An acidic protein surface poses a particular chemical problem. Its carboxylates are well solvated, so a binder that covers them must replace the lost water with hydrogen bonds or opposite charges, while also fitting the uncharged groups between them. The site in this case, a patch of loops, helices and strands rich in aspartate and glutamate, belonged to UPF0146 protein B2G88_15775 from Natronolimnobius baerhuensis. All structures and binding effects described here were computed, and none was measured in a laboratory.

Target sequence: MINYLTRFEHVVEIGIGRRTDLAVTLENAGVSVVATDITQREVPAGVEFVEDDIVDPDLAVYADADAIYARNLPPELHRPALEVAREVDTAFYFTTLGGDQPTVPVERKTVQEGTLYVAHDGDEQST

Starting antibody Fv: VH: EVQLVESGGGLVQPGRSLKLSCLASGSTFYGRPMKWIRQAPGKGLEWVASIKGSAKRIYYADTVKGRFTISRDNARNTLYLQMTSLRSEDTALYYCAANYPDFPSTLMHFWGPGTVVTVSS VL: EIVLTQSPTTMAASPGEKVTLNCLASSSRRNLTWYQQKSGASPKLWIYGTFFLDSGVPNRFSGSGSGTSYSLAISSMEAEDVATYYCLHRDRYNTSTFGAGTKLELK

A model of the two together, with the target as the first chain:
Amino acid sequence: MINYLTRFEHVVEIGIGRRTDLAVTLENAGVSVVATDITQREVPAGVEFVEDDIVDPDLAVYADADAIYARNLPPELHRPALEVAREVDTAFYFTTLGGDQPTVPVERKTVQEGTLYVAHDGDEQST
Amino acid sequence: EVQLVESGGGLVQPGRSLKLSCLASGSTFYGRPMKWIRQAPGKGLEWVASIKGSAKRIYYADTVKGRFTISRDNARNTLYLQMTSLRSEDTALYYCAANYPDFPSTLMHFWGPGTVVTVSS
Amino acid sequence: EIVLTQSPTTMAASPGEKVTLNCLASSSRRNLTWYQQKSGASPKLWIYGTFFLDSGVPNRFSGSGSGTSYSLAISSMEAEDVATYYCLHRDRYNTSTFGAGTKLELK
């Protein structure tokens, strides 16, 4: 995941939870990260946090990002997150937990930790 | 590859209006972030305005905000800059620029040759 | 708004000399982009993400920097490197700012 995100200048993480390691690594690599969650979270210095619900989003949180991404994204959030990405014209990257399958059209990338899904933003039904 | 050609420049009086066009060809225009950049004679580059592929996200430099309007017609592969209340300091060569879809929206991989706008009495 | 201060305003270098062009940001930034513009031509993307050369850029070019201080370097000046170089930054509100440029001439 990190190798695909480090080319961007600004990204938003959906549902950071308690795992801040990727956000910190991206910040150290020169990528500006805004982390979101439906619950207030403490984040390390250098990472910005905004409380937001991706199913009822404040689009201003996402509007200026180059990409949005999520780790272990629950299947019910795949479509809401894609809709936000489409509305703000950003790339959308995510991974799933366990055997969960994507519920939206994706391209699959093999990474060291499993499968990275790339949702197609703005494309016609090319898959 | 994308080829960009600007048009609509000319000599206009202060306070008047002018509309610039940028025609994209050689690949799809759809979904590409587009920008207007200007360069006054003997001066440096100045970003003017940006528009994302959906035309819902639009950004302006403070120097033109409220006077200029960027728009796009994806069916005609054309970017526009409507300029109003023109001032002498708007005199410049106006470039349009675009990027690859897989790169940050702020990178400008393709540039046109520009169209000259002269604002003078 | 970020101010980018490029120095020197003009520089001359002999063939084979090392060249360093500087861009100072008014506040700490993460990444910087460089553009090359030859006389009478449209600008070209040259370096992005502070360090990465765009396709077709000669390996004698490099980018460096962090925080407020950024540089474009040429390890060995060639006549084709004569151009004006602009640094560019985008803020978090998706507004872009160019530096005033450094004109590189052949000595």

HC and LC denote the binder's heavy and light chains, each numbered sequentially rather than by an antibody convention. In the starting model, CDR-H2 lay against target A63, D64 and E87 to D89, and CDR-H3 against target R7 to E9. LC R30, R90 and R92 formed salt bridges with target E27, D66 and E48, respectively. Each variant was made from the working design, the best so far, and compared with it.

## Variant 1: HC F103E

With HC F103E, predicted affinity was lower. The phenylalanine, in CDR-H3, had made no steady contact with the target, and the glutamate variant could not be placed with confidence. Adding a negative charge near an acidic surface may have been costly, but the contacts did not establish a cause.

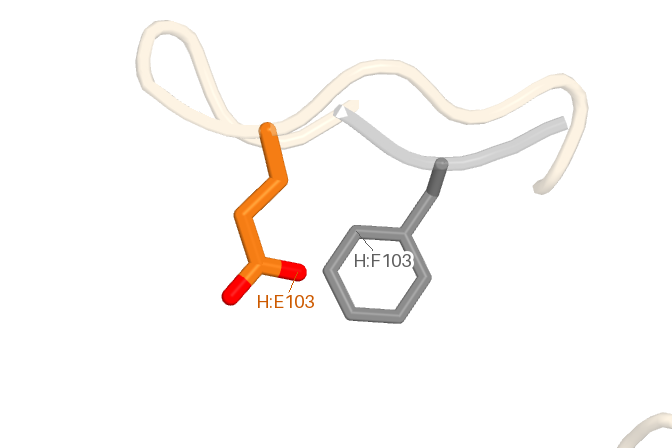
HC F103E is laid onto the earlier pose, with the old side chain gray and the new one orange; target residues, blue in these close-ups, are too distant to be drawn here. Dashes in these pictures mark polar contacts in a single prediction; a bond that most other predictions lack is treated as absent in the text.

## Variant 2: HC G31N

The HC G31N variant was predicted to bind more weakly. This CDR-H1 glycine had no persistent target partner, and the asparagine variant gave no reliable pose. Glycine allows backbone angles that other residues adopt less readily, so the edit may have disturbed the loop.

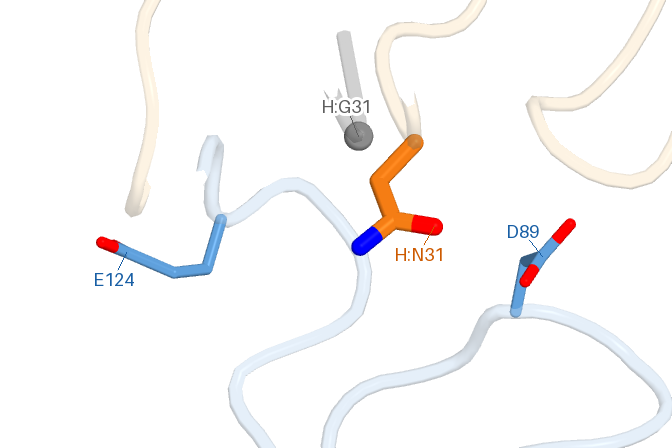
HC G31N is shown with target D89 and E124.

## Variant 3: HC P101I

HC P101I lowered the predicted affinity. The CDR-H3 proline had not held any steady contact, and with isoleucine the docking became uncertain. Because proline's ring restricts the backbone, one possible role for it was to shape the loop. The starting sequence remained the working design.

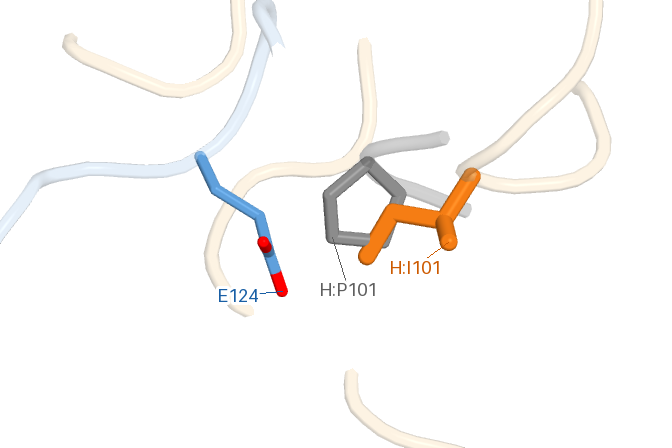
HC P101I is shown with target E124.

## Variant 4: HC T106R

Predicted affinity was lower for HC T106R. The threonine, also in CDR-H3, had hydrogen-bonded to target E9, whereas the arginine variant had no dependable pose. Although arginine complements glutamate in charge, it was perhaps too long for a place where a short hydroxyl side chain already reached.

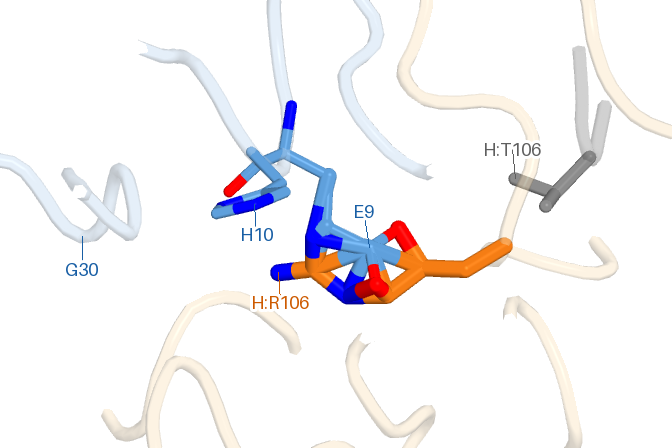
HC T106R is shown with target E9, H10 and G30.

## Variant 5: HC S54N + Y59N

HC S54N + Y59N was predicted to bind more tightly and became the working design. In CDR-H2, HC S54 had hydrogen-bonded to target D89 through both backbone and side chain; the asparagine instead bonded to the backbone of target E87. HC Y59 had hydrogen-bonded to target D64, which its shorter replacement only grazed, but HC R57 gained a salt bridge to that aspartate.

An amide suits exposed backbone because it can both donate and accept hydrogen bonds, and removing the tyrosine ring may have given the arginine access to its partner. Neither edit was tested alone, so the credit could not be divided.

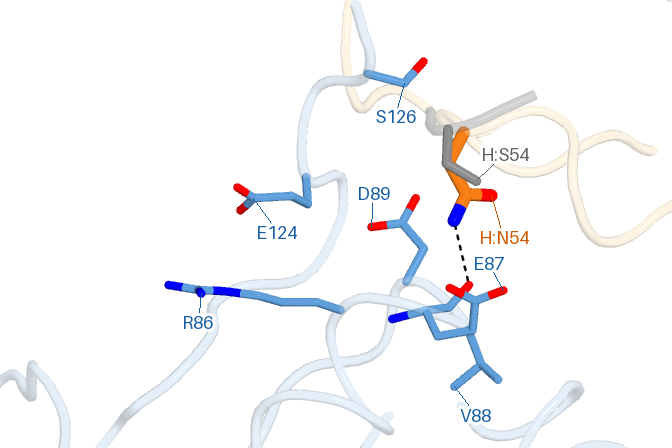
HC S54N is shown with target R86, E87, V88, D89, E124 and S126.

## Variant 6: HC P101I

On the new working design, HC P101I was predicted to bind far more weakly. The proline had only brushed target G122, and the isoleucine variant again lacked a credible pose. So marginal a contact could hardly explain the loss, which pointed instead to loop conformation.

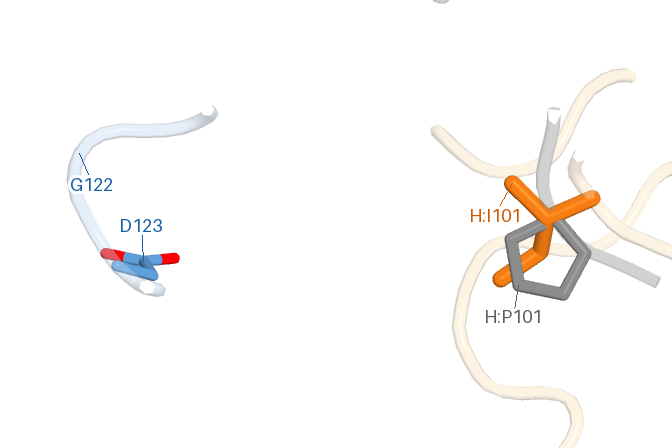
HC P101I is shown with target G122 and D123.

## Variant 7: HC P104L

HC P104L gave a much lower predicted affinity. This CDR-H3 proline had nestled against target R7, F8 and E9, and no convincing pose emerged with leucine. A larger hydrophobic group might seem a natural partner for a phenylalanine, but there may have been too little room for its branched side chain.

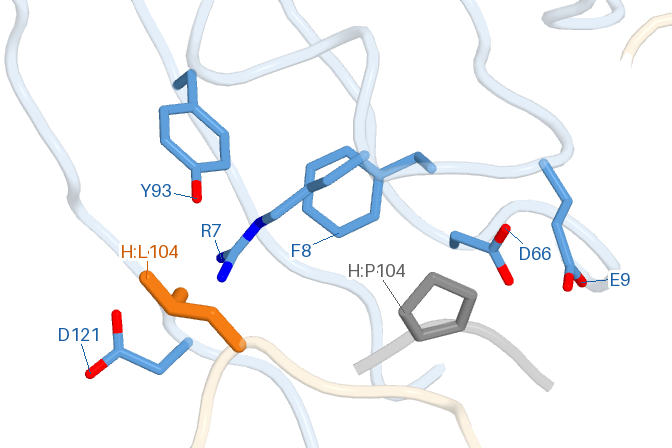
HC P104L is laid onto the earlier pose, with target R7, F8, E9, D66, Y93 and D121.

## Variant 8: HC K56Y

With HC K56Y, predicted affinity was essentially unchanged. The CDR-H2 lysine had lain against target E87 and formed a salt bridge with it, whereas the tyrosine rested on target L59, A63 and V88. Elsewhere, HC R57 packed against target D64, the HC S105 backbone bonded to target D66, and HC D102 lost its close approach to the like-charged target D121. Nonpolar packing and these adjustments apparently offset the missing ion pair. The edit was not carried forward.

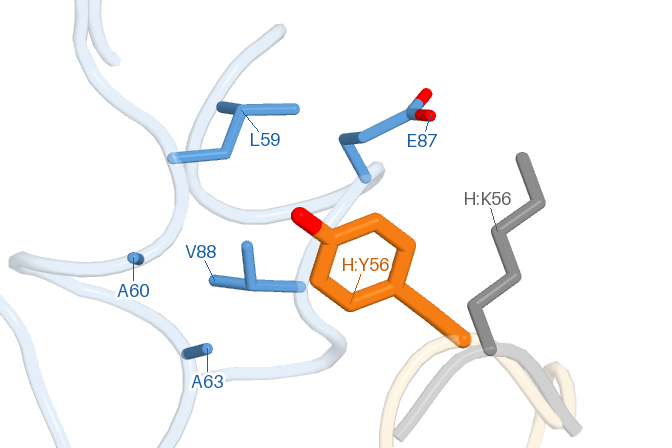
HC K56Y is shown with target L59, A60, A63, E87 and V88.

## Variant 9: LC N31T + R92F

The LC N31T + R92F variant was predicted to bind much more weakly. LC N31, in CDR-L1, had made glancing contact with target G30, while LC R92, in CDR-L3, had packed against target H10 and paired with E48. The variant could not be docked confidently. Phenylalanine cannot replace a salt bridge, making R92F the likelier cause, although the edits were not separated.

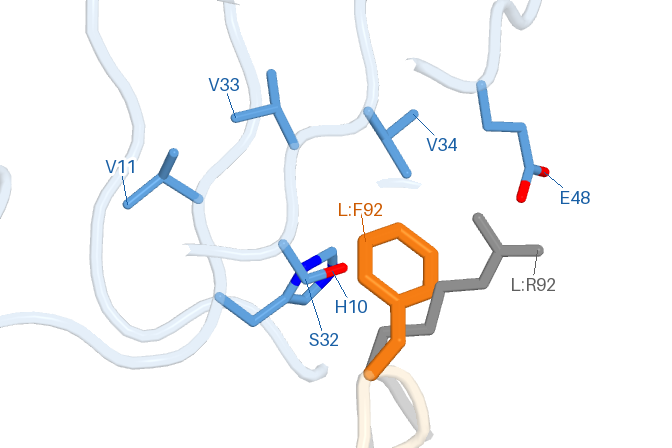
LC R92F is laid onto the earlier pose, with target H10, V11, S32, V33, V34 and E48.

## Variant 10: HC P104A

HC P104A raised the predicted affinity and was carried forward. Where proline had packed against target R7 to E9, alanine kept the packing on F8 and E9 and formed a backbone-to-backbone hydrogen bond with R7. HC S105 gained backbone and side-chain bonds to target D66, and HC D102 exchanged its unfavorable proximity to target D121 for a hydrogen bond to Y93.

Unlike proline, alanine has a backbone NH and leaves the chain freer to adjust. Leucine offered the same features, so the contrast suggested that small size was also needed.

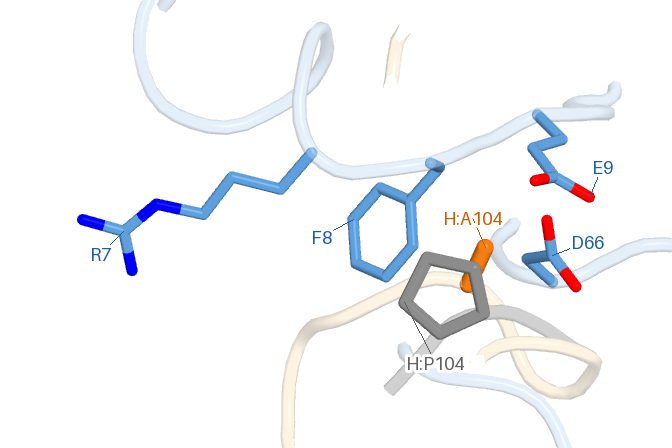
HC P104A is shown with target R7, F8, E9 and D66.

## Variant 11: HC F103E

In this background, HC F103E was predicted to bind more tightly, and it joined the working design. The phenylalanine had by now packed against target R7; the glutamate only skimmed F8 and D66. HC R57 gained packing on target A63, HC N59 a hydrogen bond to D64, and HC S105 a backbone bond to E9. Lost were the bonds from HC D102 to target Y93, from HC A104 to R7, and from the HC S105 side chain to D66.

The glutamate formed no salt bridge, so its benefit was probably indirect, through a resettling of the loops. The same edit had lowered predicted affinity in the starting sequence, indicating that its effect depended on the intervening edits.

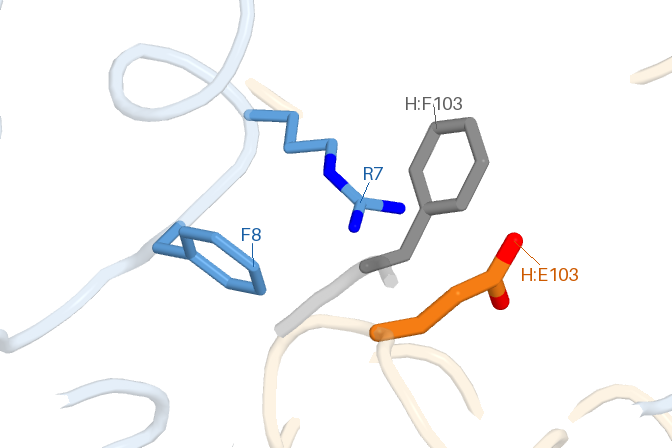
HC F103E is shown with target R7 and F8.

## Variant 12: HC P101I

Predicted affinity was again far lower with HC P101I. The proline had packed against target S126, whereas isoleucine found no lasting partner. HC S105 lost its backbone bonds to target E9 and D66, and HC K56 its packing on E87, although LC R30 and R92 gained packing on target E27 and V34. Changes so widespread supported the inference that this proline organized CDR-H3.

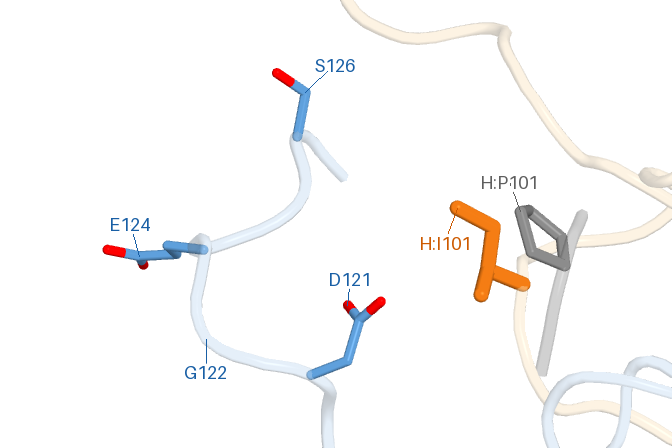
HC P101I is shown with target D121, G122, E124 and S126.

## Variant 13: HC S105G + LC R30K

HC S105G + LC R30K was predicted to bind more weakly. The serine's backbone had bonded to target E9 and D66, but glycine merely brushed F8. The CDR-L1 arginine had paired with target E27 and packed on S32, while lysine only lay against E27.

The binder also shifted. HC R32 reached target D121 and D123, and HC E103 paired with R7, but HC N54 lost a bond to the target R86 backbone, HC K56 its packing on E87, and HC A104 its packing on E9. Glycine can make the same backbone bonds as serine, so their loss may have reflected a looser loop.

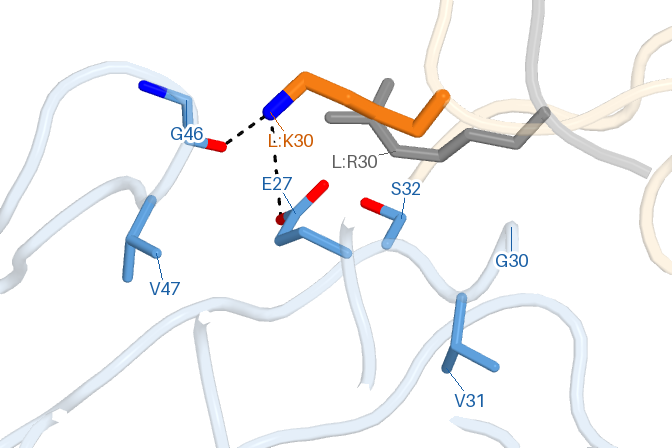
LC R30K is shown with target E27, G30, V31, S32, G46 and V47.

## Variant 14: LC R30K

Alone, LC R30K left predicted affinity about the same and was not kept. Lysine preserved the salt bridge to target E27 and packed on G30 instead of S32. LC N31 lost its packing on target G30, and LC R92 gained packing on V34. Either cation apparently served, which implicated HC S105G, alone or in combination, in the preceding loss.

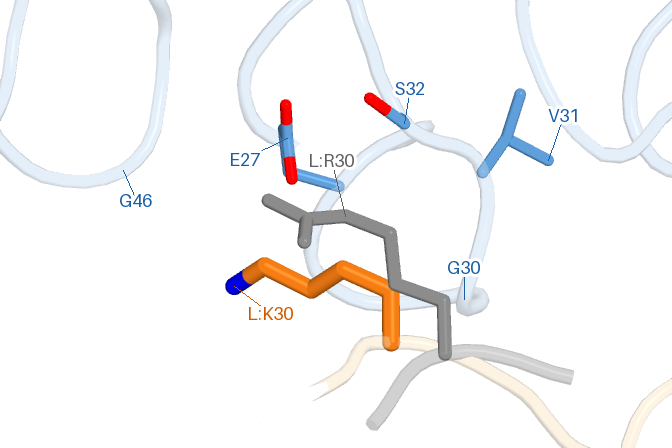
LC R30K is shown with target E27, G30, V31, S32 and G46.

## The final design and its target

The best design was variant 11, carrying HC S54N + Y59N + F103E + P104A. Its interface was modelled with confidence, and it was predicted to bind far more tightly than the starting Fv.

Final sequence: VH: EVQLVESGGGLVQPGRSLKLSCLASGSTFYGRPMKWIRQAPGKGLEWVASIKGNAKRINYADTVKGRFTISRDNARNTLYLQMTSLRSEDTALYYCAANYPDEASTLMHFWGPGTVVTVSS VL: EIVLTQSPTTMAASPGEKVTLNCLASSSRRNLTWYQQKSGASPKLWIYGTFFLDSGVPNRFSGSGSGTSYSLAISSMEAEDVATYYCLHRDRYNTSTFGAGTKLELK

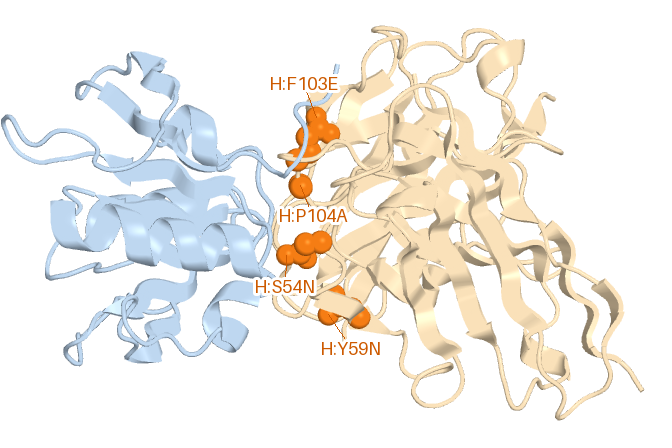
The final complex is shown with the target pale blue, the binder pale orange and the side chains that differ from the start as orange spheres.

The predictions favored positive charges placed at particular carboxylates: HC R57 at target D64, LC R90 at E9 and D66, LC R92 at E48, and arginine or lysine at LC 30 facing E27. HC 56 accepted either lysine for target E87 or tyrosine for the adjacent nonpolar patch. Polar CDR-H2 side chains completed the network, with HC K52 bonding to the backbone of target A63, A65 and V88, HC N54 to that of R86 and E87, and HC N59 to D64. Of these, HC K52, HC R57 and LC R90 were never varied, so their importance rested on modelled contacts alone.

Against target F8, E9 and D66, the predictions favored compact residues: alanine at HC 104, serine at 105 and threonine at 106. They supported keeping HC P101 and G31, and favored glutamate at HC 103 only after the other edits were in place. They argued against long or bulky side chains at HC 104 and 106 and, less directly, against glycine at HC 105 or an uncharged aromatic at LC 92.